# Editing a Minibinder Against a YbjN Domain-Containing Protein

The target is a YbjN domain-containing protein from Bryobacterales, and the sequence used here may be a single domain of it.

Target sequence: MTPIETPTIAQIEELLAQNGYEVAELDGNVLRVKDVETSITFQAVLQGNVLYMTVNLTTVPAEAITADLMRLMLAHDNGISTSAFQLYDAGSGRTAVTLNNFCTLQNMGAEDQDDILSLAGYLMADLMEARDLLEAKLKG

The starting design is a helical minibinder of 75 residues: QKSMSAREIAEEYLEKMNKLLEENEGKLSKEVKAILRALIKTFQSMMKSANNGGEIIHRLRRLYDAFIRVFRRAR

Structure prediction before any mutation:
Amino acid sequence: MTPIETPTIAQIEELLAQNGYEVAELDGNVLRVKDVETSITFQAVLQGNVLYMTVNLTTVPAEAITADLMRLMLAHDNGISTSAFQLYDAGSGRTAVTLNNFCTLQNMGAEDQDDILSLAGYLMADLMEARDLLEAKLKG
Amino acid sequence: QKSMSAREIAEEYLEKMNKLLEENEGKLSKEVKAILRALIKTFQSMMKSANNGGEIIHRLRRLYDAFIRVFRRAR
Repeated sequence: MTPIETPTIAQIEELLAQNGYEVAELDGNVLRVKDVETSITFQAVLQGNVLYMTVNLTTVPAEAITADLMRLMLAHDNGISTSAFQLYDAGSGRTAVTLNNFCTLQNMGAEDQDDILSLAGYLMADLMEARDLLEAKLKG
Repeated sequence: QKSMSAREIAEEYLEKMNKLLEENEGKLSKEVKAILRALIKTFQSMMKSANNGGEIIHRLRRLYDAFIRVFRRAR
């Protein structure tokens, strides 16, 4: 029995382009994806059969990332239903705060296509909640 | 058949989302409206691109819930 081929970045690019996204290839496994309606831009990264999506929320001085803020980002009831915060060293004493999610893919059949589209939708919806959480803690 | 079809459920969610957006357009910021429209578009794409079987319906319900969360926060 012939193994099922893993999805390719080109297949993902075509799906997203057909569904209201402007897509540019940044690397052989990385896409810059822009939702035309909202102008929200995120990255889609394919590693093997796992598709990751990430959006940059803000970059702040490292000391602004307090223990209280980190607890809120990890709290199960913070209103972020599918995505997760991650912190990245942005250099020069700064930290980038990102929102991230992923799905696993099989063969780019209908279920995979639905997973990819829903992942993007969940990320965009979680973005609003994440921005509100960060604004409240970083301003207050 | 123990419940409404997935298509019937999806059509109800879509109608409700469109109605909420229409009825509240003047009360919502440009940014919020854009996100709500993007969620509706994603929802519609999933209805068109996939079989409306049981597994798709839970993803559609989660998108609907996401729409409602964004909407309620903006009210």

The site centers on a helical stretch of the target, where acidic D114, D115, D126 and E129 lie among L117, Y122, M124, A125 and M128. Strands carrying Y21 and D35 and loops carrying N19, E37 and S81 border it. The binder meets this surface with its second and third helices.

All structures and outcomes here are model predictions, untested by experiment. Each variant is made from the current lead, the best design so far, and compared with it.

## S45R

The binder's S45, in helix 2, hydrogen bonds to target N19. Given S45R, the model would expect essentially unaltered binding. The arginine rests against N19 and hydrogen bonds to its backbone, so it seems merely to exchange one polar contact for another. The starting design remains the lead.

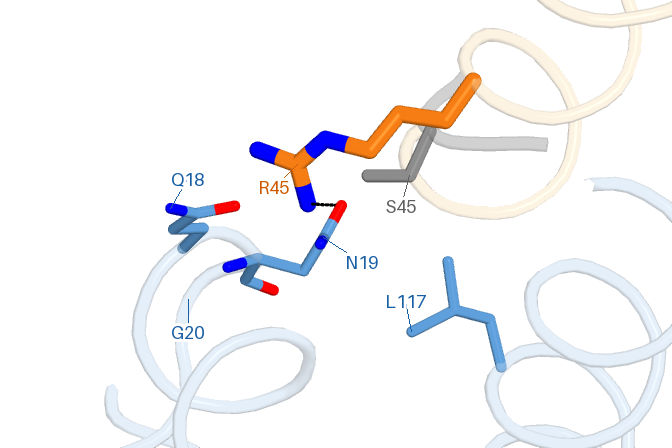
S45R is shown near target Q18, N19, G20 and L117, with the old side chain gray, the new one orange and target residues blue. Here and below, any dashes link polar atoms that lie close in one sampled model; only those that persist from model to model count as bonds in the text.

## A38K

The binder's A38, also in helix 2, touches target E37. The A38K variant is predicted to bind better than the current lead. The lysine lies along target Y21 and M124 and forms a salt bridge with target D35. Nearby contacts shift, with binder I35 leaving target T38 and I40 for M124. Lysine probably suits this spot because its hydrocarbon stem covers nonpolar surface while its charged tip reaches an acid. A38K is carried forward.

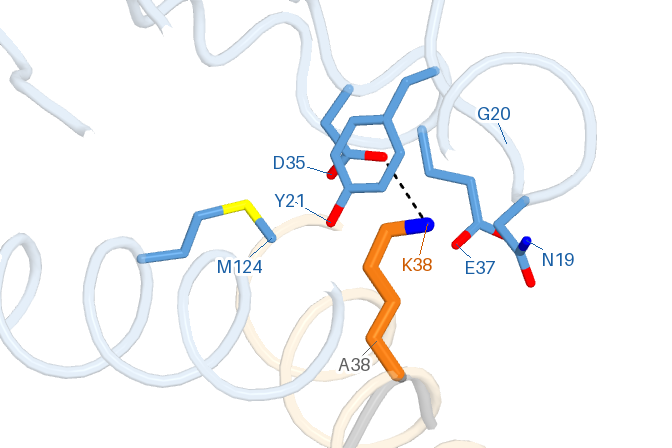
A38K is shown near target Y21, D35, E37 and M124, with the old binder laid onto the new pose.

## M46H

The binder's M46, in helix 2, packs against target D114. M46H probably binds more loosely than the current lead, according to the model. The histidine keeps the D114 contact and adds a hydrogen bond to target S118, yet a rigid ring may fit this space less well than a flexible methionine. M46 stays.

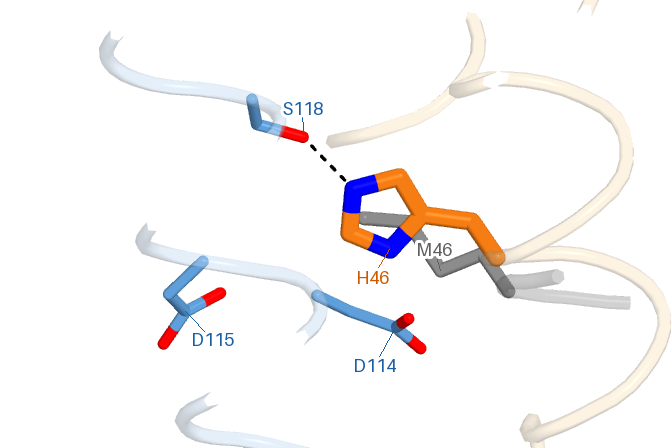
M46H is shown near target D114, D115 and S118.

## K38I + R59K

The binder's K38 touches target Y21 and M124 and pairs with D35, while its R59, in helix 3, forms salt bridges with target E111 and D115. With both edits, the model expects diminished binding. I38 retains only M124, and K59 only D115. Losing the reach and charge of K38 is a plausible cause, although this variant cannot separate the two edits. Neither is kept.

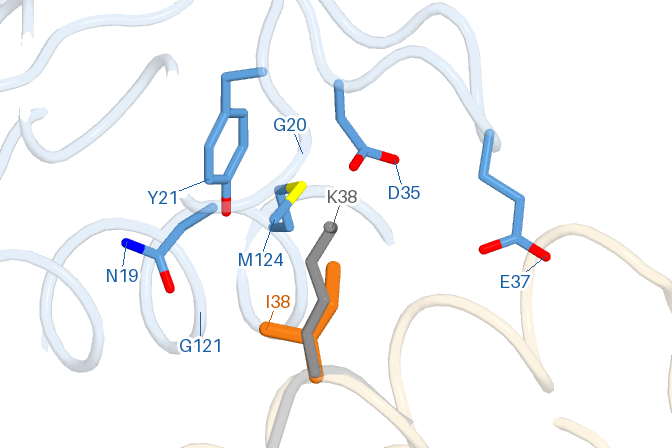
K38I is shown near target Y21, D35, E37 and M124.

## R73V

Near the end of helix 3, the binder's R73 forms salt bridges with target E129 and D132. The R73V variant is judged worse than the current lead in predicted binding. Valine packs against target M128 and E129 but offers no charge to the acids. The new nonpolar contact apparently cannot repay the lost salt bridges, and R73 is retained.

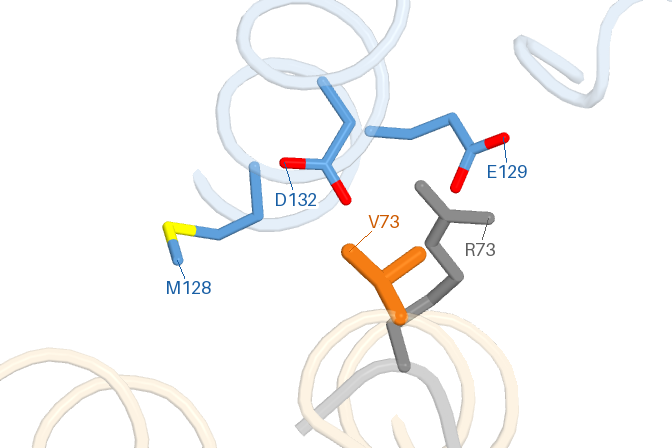
R73V is shown near target M128, E129 and D132.

## R62K + R69Q

In helix 3, the binder's R62 grazes target Y122, and its R69 hydrogen bonds to target S81. The doubly edited binder is predicted to be looser than the current lead. K62 settles against Y122, but Q69 only brushes target G79 and S81, and binder R59 loses its hold on target E111. The missing S81 hydrogen bond may matter, though either edit could be responsible. Both are dropped.

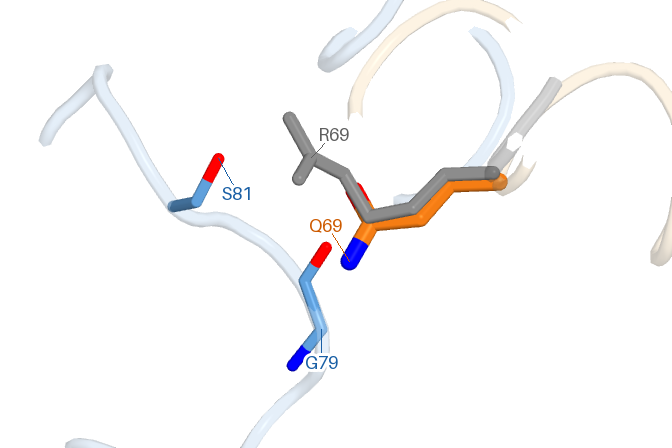
R69Q is shown near target G79 and S81.

## R37M + R69A

The binder's R37, in helix 2, has no stable contact in the current lead, whereas its R69 bonds to target S81. Given R37M + R69A, the model would expect weaker binding. Neither new residue engages the target, and binder K38 stops packing against target D35. Position 69 is the common thread with the previous variant, which suggests a role for its arginine without isolating it. The lead is unchanged.

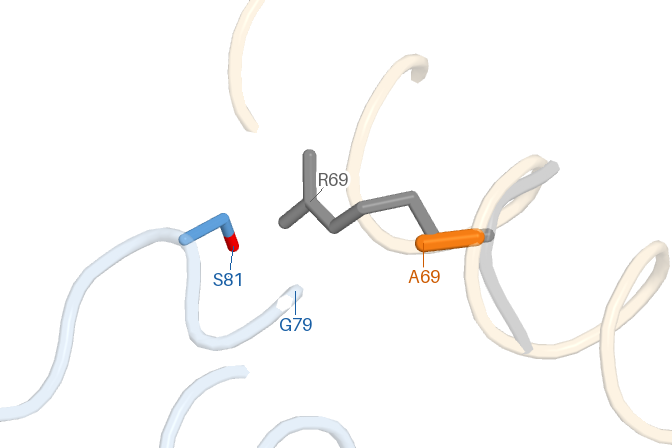
R69A is shown near target G79 and S81.

## T42N

The binder's T42, in helix 2, sits against target L117 and S118. Predicted binding of the T42N variant is equivalent to that of the current lead. Asparagine packs on L117 and hydrogen bonds to its backbone. Elsewhere, binder R69 gains packing with target S81 while binder K38 loses packing with target D35. These small changes may cancel, and T42 stays.

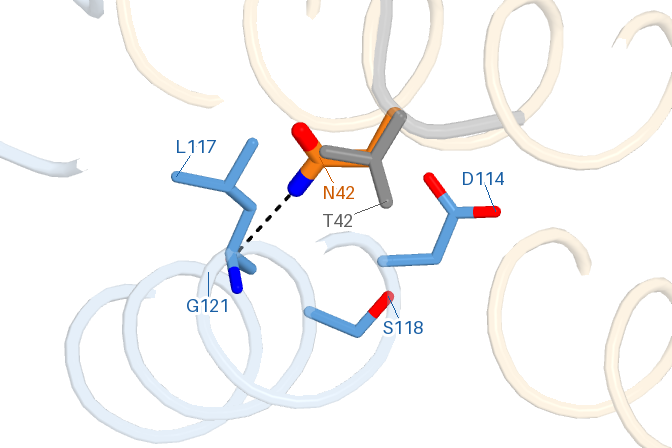
T42N is shown near target D114, L117, S118 and G121.

## N18E

The binder's N18 lies in helix 1 and makes no lasting contact with the target. In the model, N18E is probably indistinguishable from the current lead. The glutamate finds no partner either, so its charge is presumably too far from the interface to matter. The edit is not adopted.

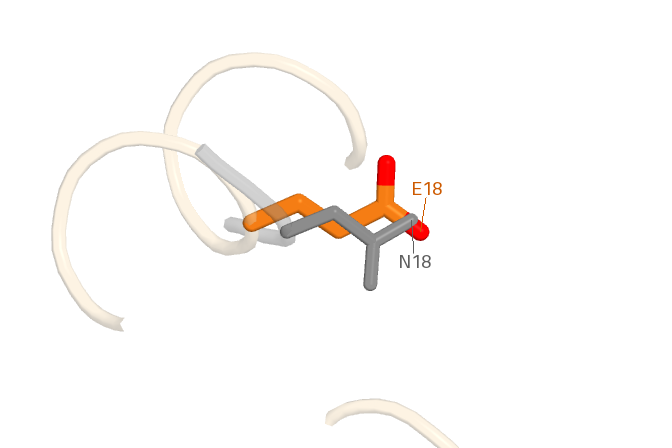
N18E is shown with no target residue close enough to be drawn.

## S45R + A66V

In the current lead, the binder's S45 hydrogen bonds to target D114, and its A66, in helix 3, touches target Y122. Given this pair of edits, the model would expect improved binding. R45 forms a salt bridge with D114, hydrogen bonds to target Q113 and lies against L117. V66 keeps the Y122 contact with a larger nonpolar group, and binder I35 gains contact with target A125.

S45R alone was neutral in the starting design, where it faced target N19. The gain could therefore come from the valine, from the arginine's new partners, or from both. Both edits join A38K in the lead.

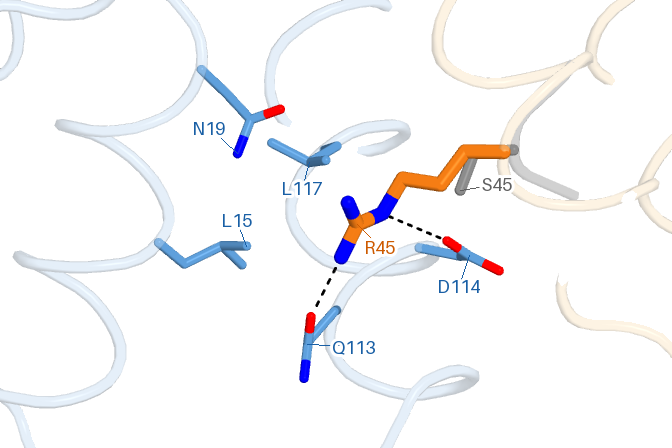
S45R is shown near target N19, Q113, D114 and L117.

## R62M

The binder's R62 now packs against target Y122. The R62M variant is judged level with the current lead in predicted binding. Methionine preserves that contact and also reaches target T82. This suggests that a long stem beside the aromatic ring matters more here than a positive charge. R62 is retained.

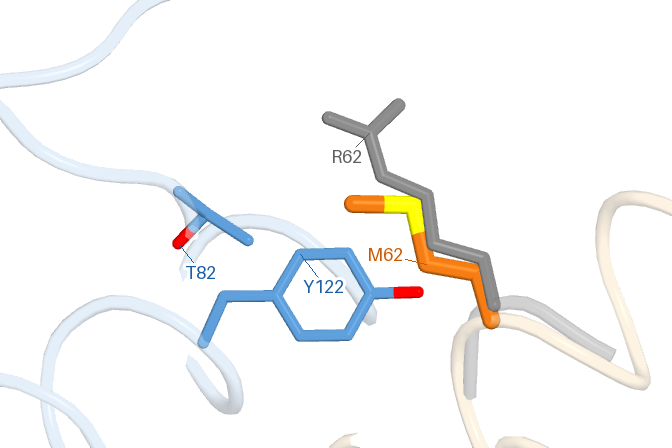
R62M is shown near target T82 and Y122.

## R59K

The binder's R59 lies against target E111 and forms salt bridges with both E111 and D115. By prediction, R59K is probably tighter than the current lead. Lysine keeps only the salt bridge to D115, so the contacts do not explain the gain. The result does suggest that K38I was the costly edit in K38I + R59K, although that pair was made on an earlier lead. R59K is carried forward.

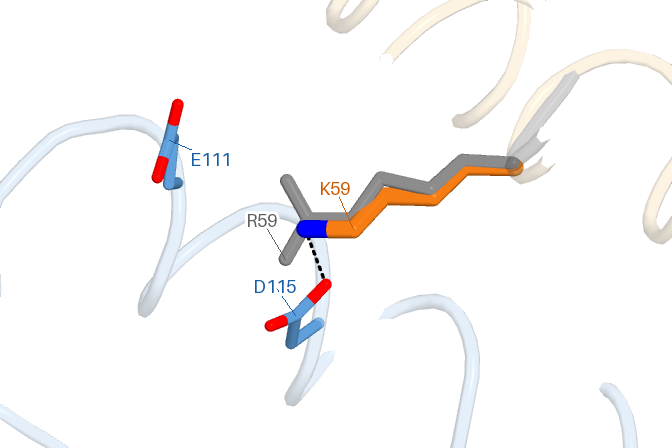
R59K is shown near target E111 and D115.

## M46H in the K59 background

The binder's M46 still rests against target D114. Given M46H in this lead, the model would expect greatly diminished binding. Histidine hydrogen bonds to target D114 and S118, and binder R69 gains contact with target E129. However, binder K38, L39 and T42 lose their packing against target Y21, G121 and L117, respectively. The ring may disturb the seating of helix 2, and the edit is rejected.

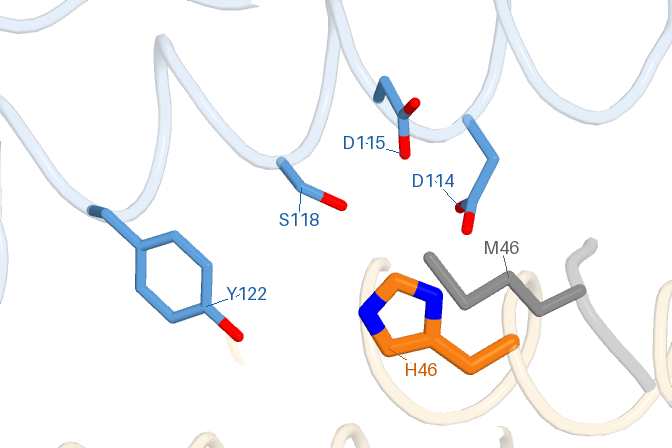
M46H is shown near target D114, D115, S118 and Y122.

## M46F

Here the binder's M46, which contacts target D114, is replaced by a nonpolar aromatic residue. The M46F variant is predicted to bind far worse than the current lead. Phenylalanine packs against target D114 and S118, so no obvious contact is lost. Since polar and nonpolar rings both fare poorly, shape and rigidity are likelier explanations than polarity. Methionine stays.

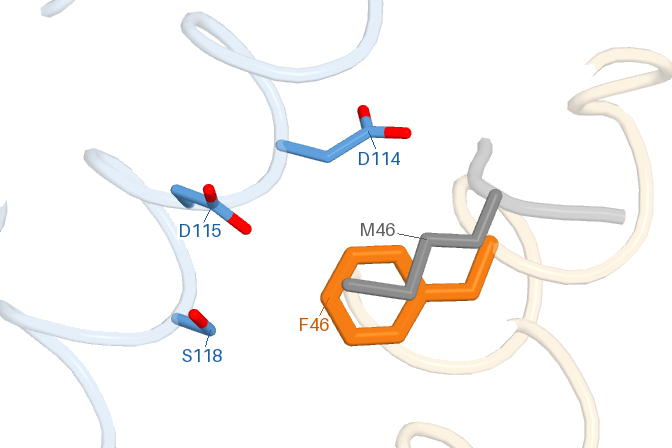
M46F is shown near target D114, D115 and S118.

## K16E + M46H

The binder's K16, in helix 1, has no steady partner on the target, while its M46 touches target D114. The model rates K16E + M46H as much looser than the current lead. E16 also stays clear of the target, and H46 hydrogen bonds to target S118 and the D114 backbone. Binder R45 loses its bond to target Q113, and binder V70 leaves target M128. M46H alone carries a similar penalty, making it the likely cause. Neither edit is kept.

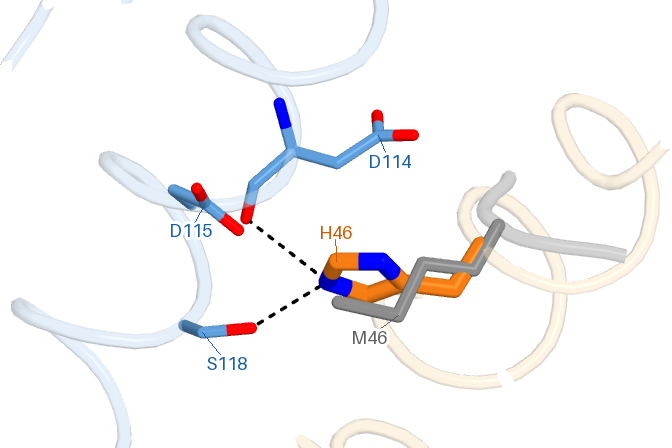
M46H is shown near target D114, D115 and S118.

## K38V + S49Y

The binder's K38 packs against target Y21 and M124 and forms salt bridges with target D35 and E37. Farther along helix 2, its S49 hydrogen bonds to target D114. With K38V + S49Y, the model expects much weaker binding. It cannot place this binder reliably, so the new contacts are unknown. Valine lacks lysine's reach and charge, and tyrosine may crowd the space that serine occupied, but their shares of the loss cannot be separated. Both are discarded.

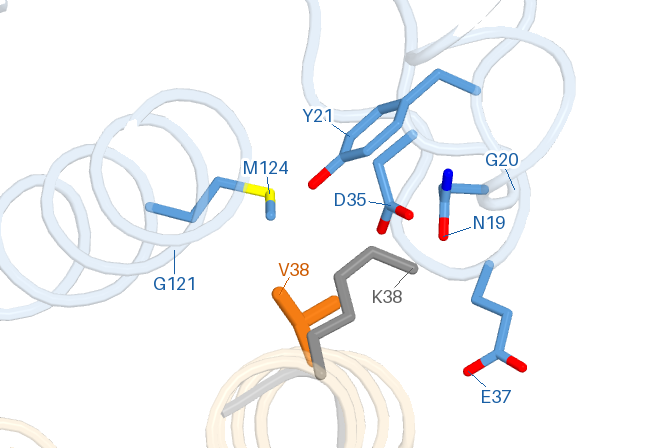
K38V is shown near target Y21, D35, E37 and M124.

## T42N in the K59 background

The binder's T42 continues to contact target L117 and S118. The T42N variant is judged equivalent to the current lead in predicted binding. As before, asparagine packs against L117 and bonds to its backbone, while binder K38 loses packing with target D35. The position appears to tolerate either small polar residue, and threonine is retained.

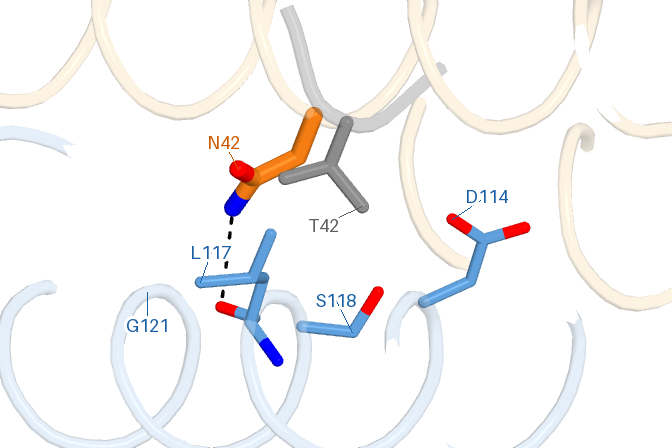
T42N is shown near target D114, L117, S118 and G121.

## S29T

The binder's S29 sits in the loop before helix 2, without a stable target contact. S29T is probably indistinguishable from the current lead in the model. Threonine makes no stable contact either. Binder K38 again loses packing with target D35, a contact that seems to matter little by itself. The lead is unchanged.

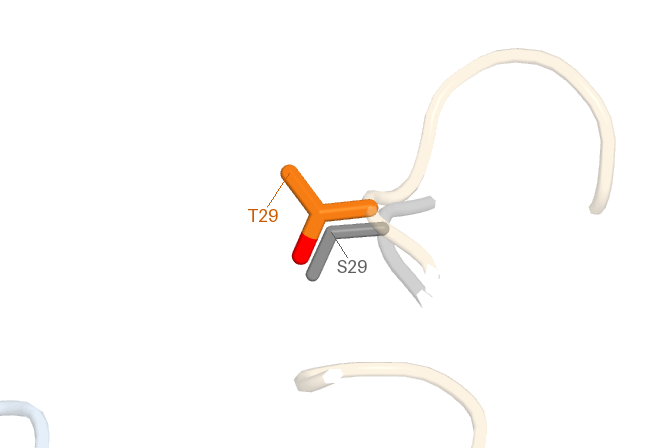
S29T is shown with no target residue close enough to be drawn.

## The design carrying A38K + S45R + R59K + A66V

This is the best design overall. It is predicted to bind far better than the starting design, and its interface is modelled with confidence.

Final sequence: QKSMSAREIAEEYLEKMNKLLEENEGKLSKEVKAILRKLIKTFQRMMKSANNGGEIIHKLRRLYDVFIRVFRRAR

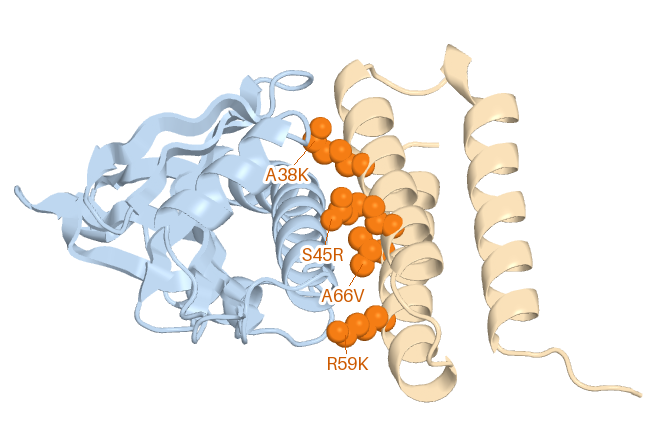
The final complex is shown with the target pale blue, the binder pale orange and the side chains that differ from the start as orange spheres.

## What the target wants from a binder

The predictions favor long, positively charged side chains facing the target's acids. Lysine at binder position 38 has direct support, pairing with target D35 and E37 while covering Y21 and M124. At binder position 59, lysine facing target D115 is preferred to arginine in the lead where it was tried alone. Binder R73 is worth keeping opposite target E129, and probably R69 beside target S81 and D126. Binder R45, facing target Q113 and D114, is favored in combination with V66 against target Y122.

Between these charges, the modelled interface relies on nonpolar packing. Binder V32, I35, L39, L63 and V70 cover target G121, Y122, M124, A125 and M128, although none was varied. Binder position 46 favors flexible methionine beside target D114. Position 42 accepts threonine or asparagine, and position 62 accepts arginine or methionine.

The predictions argue against rings at binder position 46 and against valine at 73. Less directly, they discourage branched nonpolar residues at 38, shorter neutral ones at 69 and tyrosine at 49, all tried only in pairs. Edits away from the interface, at binder positions 18 and 29, bring no predicted gain. Nor does an added hydrogen bond assure one: on this surface, the model appears to favor side chains that reach their partners without disturbing the packing around them.